Substitutions in a minibinder against Cse2/CasB

The binder covered a mostly helical patch on Cse2/CasB, a type I-E CRISPR-associated protein from Pseudomonadota. A helix near the target's N-terminus presented arginines alongside hydrophobic and small polar side chains, bordered by loops and an acidic C-terminal tail.

Target sequence: MSDNGKTPRAIALRWWSTHIGARDSAAARALAARLRRAAPMAVLCEPAVQDLARALGIGPGRAGEIVRLAGLLAELREHDGATLARRLGGADPVLSRLRFQRLMRAEGEELTALLRRAIVMADRRCNVGVLANDLLHWETARPHWCFHYFGAEAPGDELKETIE

Starting binder, 90 residues: EYKLILKATAKKDDGSYKAKVTIYDKKLGKDVTVNLYFFAEDKENGYYDAVGFPVKGKSSSSPYHFKVKVIEIDKDKKAKEVVVEVEQKE

Here is the predicted structure of the unmutated complex.
């Protein structure tokens, strides 16, 4: 994917800006409402969700990840440069350390529910692209969340490509 | 209609470039200042696709889309700062 192609971060930010982030659009507000509440199959039947899966190169074997991704991105109202983990943490954390530890151990539907709550606690604002990428690579992302929650640099932050 | 020349700065956490731009929104009948974002890997046909979010009020109320062309890079070291030519997409 990183070989001259678009990354999940860029794909997700563009998708979100087009379909969700245009809050003055009744269609965007309605789609967001449906994505937050709909059953997995209904989410998969949304044309916008199919567009997201296609852009990410994700097929039926990873449908659950797309459903989770679309639903959680629909909870966001604002893109920010800071990651969700950074916005939740710090010296006086928005999400308590105990609740963060639970979040890091959570799986499946519990993980989705805890993330939804965390997004609300973060004023529905975070780095949209990074959240999307982390959700698609959750096992690798969890250690990075820990560093960001405590305000540190994560391994791999320095590996971002530069403009030519 | 008019192309704008701006400085864009690379953001640490995701490597995206950010610039602030003021445009006239015909539907609102006023100027809107937006935070514009694009990624180095998002280059297509010599241009970058960029999204802009209004800085006032709820920034997600009306995202804007732009075409960006990089016209100057600090070659010495970092490309942390670039000069870009920006035009709004329809």
């Amino acid at each position: 994917m990183s070989d001259n192609g678009k990354t999940p971060r860029a794909i997700a930010l563009r998708w979100w800006s087009t379909h969700i982030g245009a809050r003055d659009s009744a269609a965007a507000r309605a789609l967001a409402a449906r994505l937050r509440r709909a059953a997995p199959m209904a989410v998969l039947c949304e044309p916008a969700v199919q567009d997201l899966a296609r852009a990410l190169g994700i097929g039926p074997g990873r449908a659950g990840e797309i459903v989770r991704l679309a639903g959680l991105l629909a909870e966001l109202r604002e893109h920010d440069g800071a990651t969700l983990a950074r916005r939740l943490g710090g010296a006086d954390p928005v999400l308590s350390r105990l609740r963060f530890q639970r979040l890091m151990r959570a799986e499946g539907e519990e993980l989705t529910a805890l993330l939804r709550r965390a997004i609300v606690m973060a004023d529905r604002r975070c780095n949209v692209g990074v959240l999307a990428n982390d959700l698609l690579h959750w096992e690798t992302a969890r250690p990075h969340w820990c560093f960001h929650y405590f305000g540190a640099e994560a391994p791999g932050d320095e590996l971002k490509e530069t403009i030519e | 209609e008019y192309k704008l020349i701006l400085k864009a700065t690379a953001k640490k956490d995701d490597g995206s470039y950010k610039a602030k731009v003021t445009i006239y929104d015909k539907k609102l009948g006023k100027d809107v200042t937006v935070n514009l974002y694009f990624f180095a890997e998002d280059k297509e046909n010599g241009y970058y696709d960029a999204v802009g979010f209004p800085v006032k009020g709820k920034s997600s109320s009306s995202p804007y889309h732009f075409k960006v062309k990089v016209i100057e890079i600090d070659k010495d070291k970092k490309a942390k700062e670039v000069v870009v030519e920006v035009e709004q997409k329809e």

All structures and binding outcomes here were predicted by a model, and none was measured. Each mutant was made from, and compared with, the best design up to that point, called the template.

The first mutant, E41M in a binder loop, was disfavored by the calculation. The glutamate had hydrogen-bonded to target T7 and formed a salt bridge with R9, while lying near the like charge of target E161. Methionine gave no reliable pose, perhaps because it removed the polar interactions along with the repulsion.

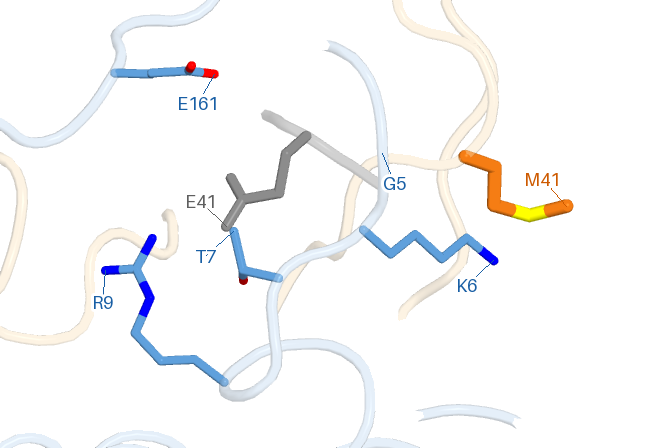
E41M overlaid on the template pose near target T7, R9 and E161, with the old side chain gray, the new one orange and target residues blue. In every panel, a dashed line is a polar contact in that particular model; the discussion ignores those that don't recur across predictions.

The calculation disfavored the combination of V51K, V70L and K89E. The two strand valines had rested against target S17 and I163, respectively, and binder K89 had sat in a loop near the positive charge of target R14. The mutant could not be placed with confidence, so the effects of its substitutions remained unresolved.

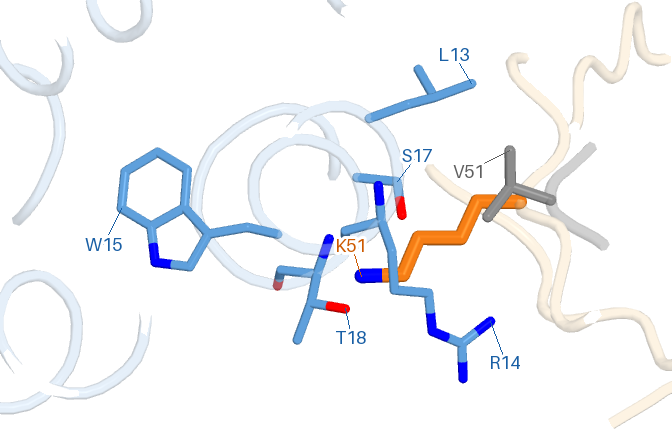
V51K overlaid on the template pose beside target L13, R14 and S17.

P63E was disfavored. This loop proline had fitted against target S17, G21 and A22, and no dependable complex emerged without it. A flexible, charged side chain may have been a poor substitute for a rigid ring against such small residues.

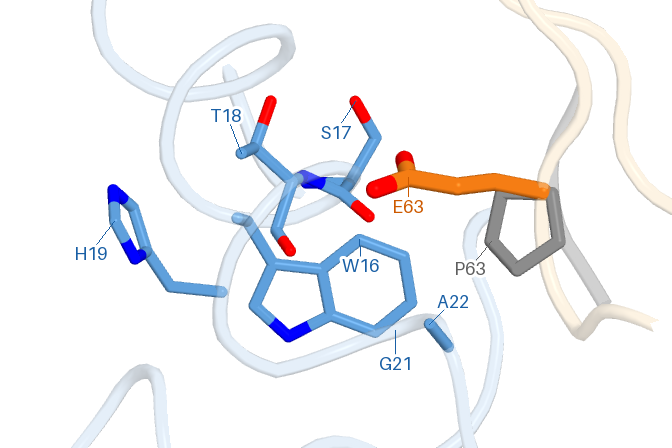
P63E overlaid on the template pose beside target S17, G21 and A22.

F38V, in the binder's third strand, was disfavored by the calculation. The phenylalanine had lain against I163 in the target's tail. Valine was possibly too short to keep that hydrophobic contact, although the mutant's pose was too uncertain to show this.

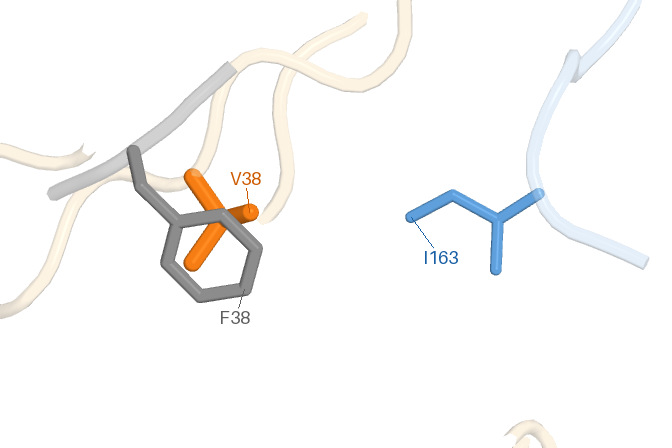
F38V beside target I163.

E41Q was strongly favored and became the template. Glutamine stayed against target T7 but gave up the hydrogen bond there and the salt bridge with R9, while binder K12 lost its packing against target E153. The repulsion from target E161 also disappeared. Since methionine had been disfavored, the benefit plausibly came from removing the charge while keeping a polar side chain of similar shape.

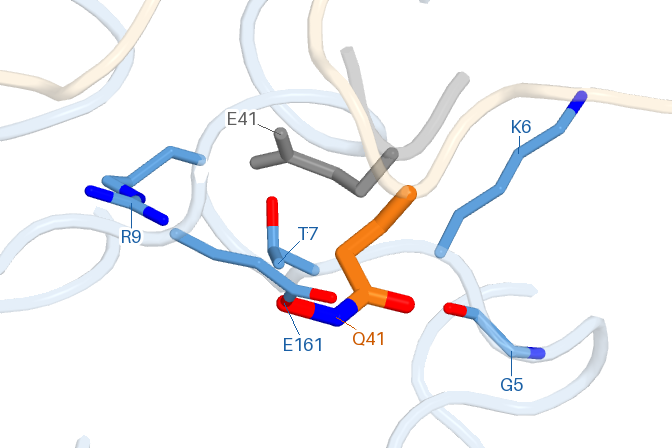
E41Q near target T7, R9 and E161.

Together, D13N, D14G and A40L were strongly disfavored. Binder D13 had formed a salt bridge with target R86, D14 had hydrogen-bonded to target R9 and N127, and A40 had touched target T162 and I163. No reliable pose remained. Lost charges, a looser loop or crowding by leucine could each have contributed.

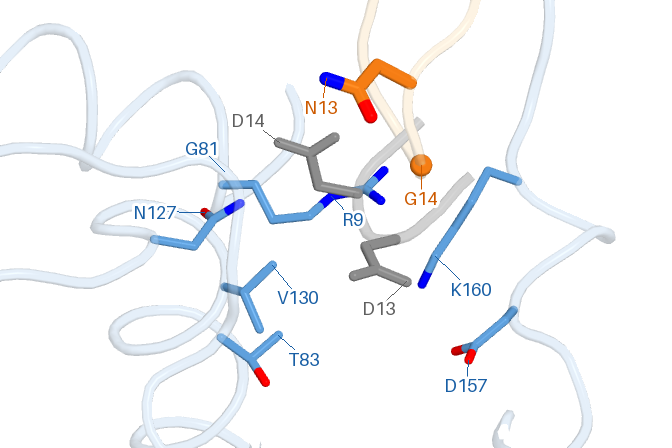
D13N and D14G overlaid on the template pose near target R9, N127 and D157.

F39Y was neither favored nor disfavored, and the template was kept. The loop phenylalanine had contacted R9, A10 and L13 on the target helix, and tyrosine retained R9 and A10. In this pose, the added hydroxyl brought no evident advantage.

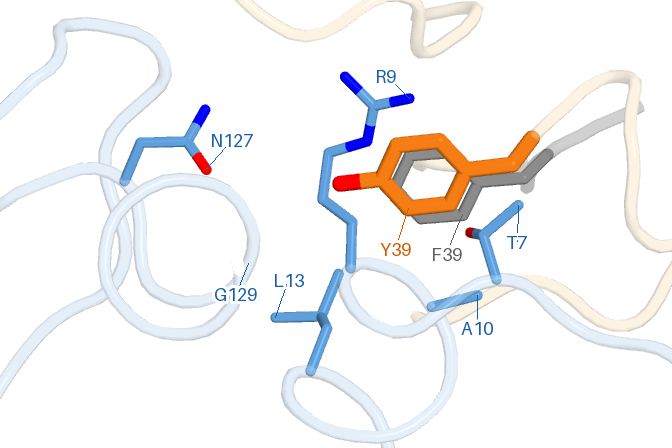
F39Y beside target R9, A10, L13 and N127.

F39Y combined with A79N and K89E was favored by the calculation, and all three were carried forward. Binder Y39 again met target R9 and A10, and position 79 only grazed target T162 and I163, before and after. Binder K89 had lacked a consistent partner, whereas E89 formed a salt bridge with target R14. That pairing was the likeliest source of the gain, but K89E was never tested alone and had also appeared in a disfavored combination.

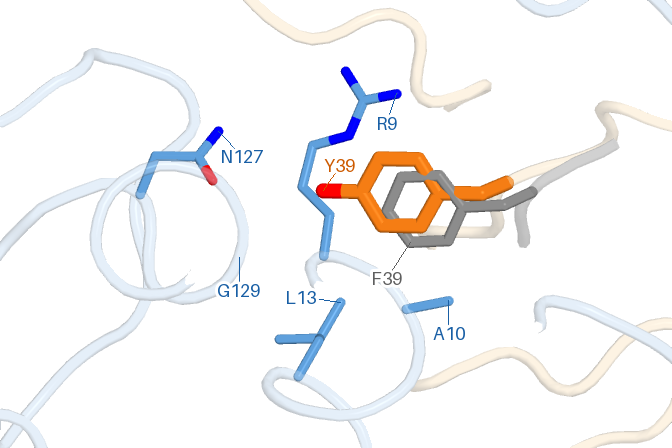
F39Y near target R9, A10, L13 and G129.

The mutant carrying Y39W, K43G and E44L was strongly disfavored and had no trustworthy pose. Of these loop residues, only Y39 had made sustained contact, with target R9 and A10. Tryptophan may have been too bulky there, though the other substitutions could have altered the loop itself.

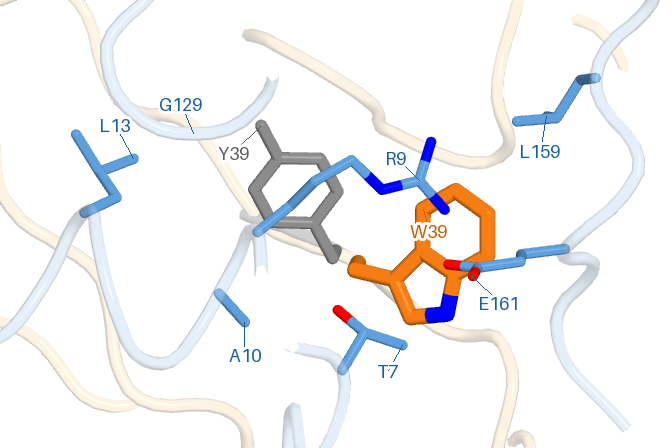
Y39W overlaid on the template pose near target R9, A10 and L13.

The calculation favored D14Q with G15A, and both entered the template. The binder shifted, and its residue 14 left target R9, N127 and V130 to lie against G81 and A82 and hydrogen-bond to R86. Binder A15 made only glancing contacts, and D13 lost its salt bridge with target R86. Meanwhile, binder Y39 gained contact with target L13 and a hydrogen bond to N127. The improvement may have reflected this whole rearrangement, which gave the tyrosine a polar partner, and could not be assigned to either substitution.

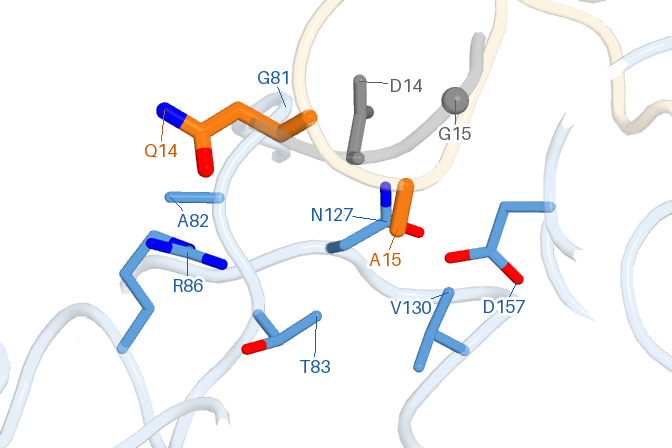
D14Q and G15A near target G81, A82, R86 and N127, with the old binder overlaid on the new pose.

A15I, F53V and H65Q were strongly disfavored as a group, leaving the binder's placement uncertain. Binder F53 had sat among target L13, W16, S17 and H79, and H65 had hydrogen-bonded to target R14 and S17. Losing both rings probably thinned the contact between the binder's strands and the target helix. Isoleucine may also have crowded a spot that A15 had only brushed.

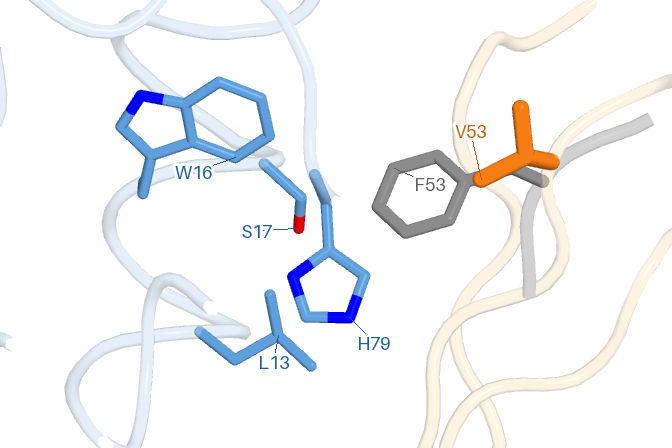
F53V overlaid on the template pose among target L13, W16, S17 and H79.

The reversion Q41E made no appreciable difference to the calculation, so glutamine stayed. In this template, Q41 lay against target R9 and hydrogen-bonded to D157. Glutamate instead touched target T7 and restored the R9 salt bridge, while binder D49 gained contact with target K6. The earlier repulsion from target E161 was not seen, suggesting that the cost of a negative charge here depended on where the tail lay.

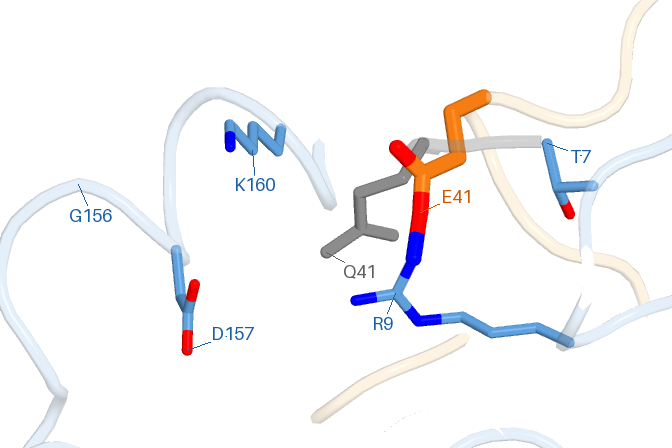
Q41E near target T7, R9 and D157.

The calculation strongly disfavored Y17L with Q41I and E44L. Binder Y17, in the second strand, had leaned on target L159 and hydrogen-bonded to its backbone. Q41 had bonded to target D157, while E44 had scarcely reached target T7. The mutant had no dependable pose, possibly because aliphatic side chains could not replace the hydrogen bonds to the tail.

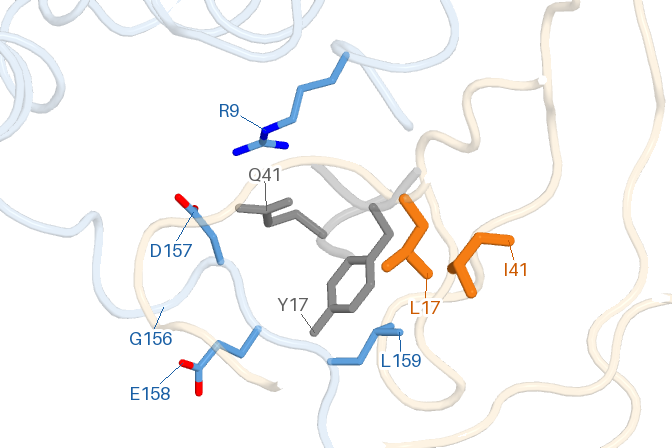
Q41I and Y17L overlaid on the template pose near target R9, D157 and L159.

The combination of Q14N, D42P and K75I was disfavored. Binder N14 preserved the contacts with target G81, A82 and R86, and position 75 had no consistent partner either way. Binder D42, however, had nestled against target T7, R9 and A10, hydrogen-bonding to the backbone of the latter two and pairing with the charge of R9. Proline kept none of this, which seemed the likeliest cause. The pose also shifted, bringing binder Y47 and Y48 to target N4 and drawing Q41 off target R9.

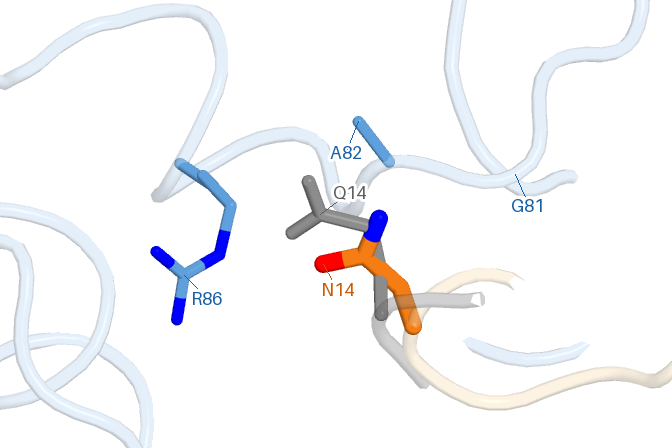
Q14N beside target G81, A82 and R86.

K12D, Y39Q and F53L together were strongly disfavored, and the model could not settle on a complex. Binder K12 had lain against target D157 and E158, where aspartate would be expected to be repelled. Y39 had spanned target R9, A10, L13, N127, G129 and V130, hydrogen-bonding to N127 and the G129 backbone, and F53 had covered the patch around target W16. Either lost ring, or the charge reversal, could have explained the result.

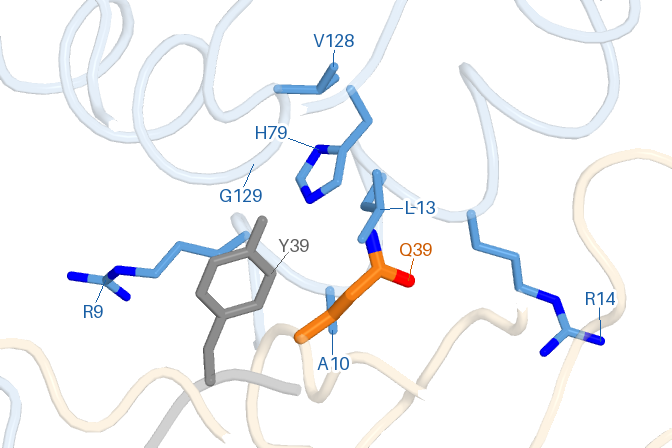
Y39Q overlaid on the template pose near target R9, A10, L13 and G129.

Q14I with V51N and H65Y was strongly disfavored by the calculation. Isoleucine could not reproduce the hydrogen bond from Q14 to target R86. Asparagine put a polar group where V51 had met target L13 and R14, and tyrosine may have been too long for the bonds from H65 to target R14 and S17. Without a reliable pose, these explanations could not be separated.

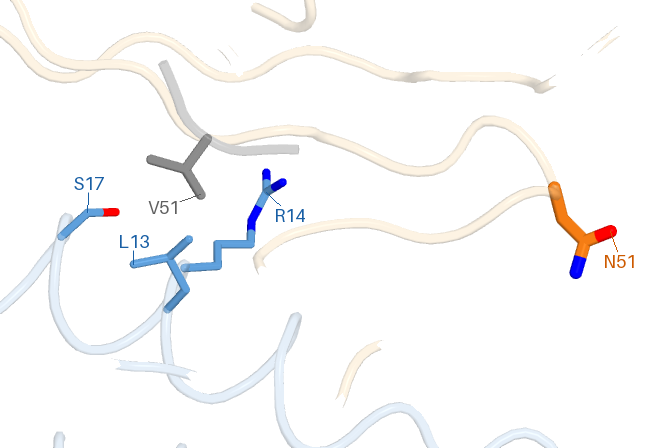
V51N overlaid on the template pose beside target L13, R14 and S17.

D42K alone was strongly disfavored. Lysine lost the aspartate's contacts with target T7, R9 and A10 and merely skimmed G5. New contacts from binder Q41, E44 and D49 to target T7, G5 and K6, respectively, did not compensate. The first turn of a helix exposes backbone NH groups that suit a carboxylate, and here target R9 added a positive charge. Neither lysine nor proline could complement that site, consistent with both outcomes at this position.

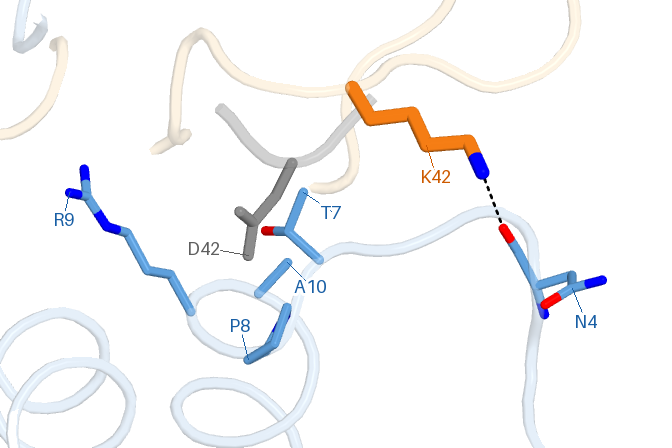
D42K near target T7, P8, R9 and A10.

The best design overall carried D14Q, G15A, F39Y, E41Q, A79N and K89E. The calculation strongly favored it over the starting binder, and its interface was predicted with confidence.

Final sequence: EYKLILKATAKKDQASYKAKVTIYDKKLGKDVTVNLYFYAQDKENGYYDAVGFPVKGKSSSSPYHFKVKVIEIDKDKKNKEVVVEVEQEE

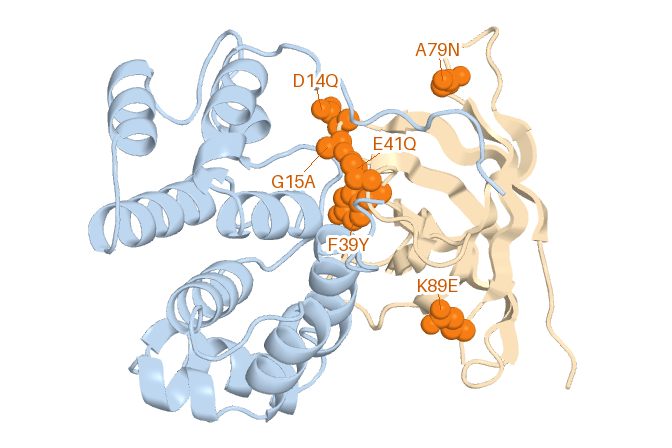
The final complex, with the target pale blue, the binder pale orange and side chains that differ from the start as orange spheres.

The predictions favored a binder that matched the target's N-terminal helix along its length. The clearest preference was for aspartate at binder position 42, facing target R9 and the exposed backbone at the start of the helix. An aromatic ring suited position 39, with tyrosine able to reach target N127 and G129. Further along, binder V51 and F53 covered the area around target L13, H65 bonded to target R14 and S17, P63 fitted against S17, and E89 paired with R14.

Around that core, the predictions favored glutamine at binder position 14, near target R86, and aromatic residues at 17 and 38. Position 41 suited a polar side chain, with glutamine preferred to glutamate when target E161 was close. The single substitutions argued against lysine at 42, methionine at 41, glutamate at 63 and valine at 38. With less certainty, because the evidence came from combinations, the predictions also argued against shrinking F53, replacing H65, putting tryptophan or glutamine at 39, and exchanging hydrogen-bonding side chains for aliphatic ones.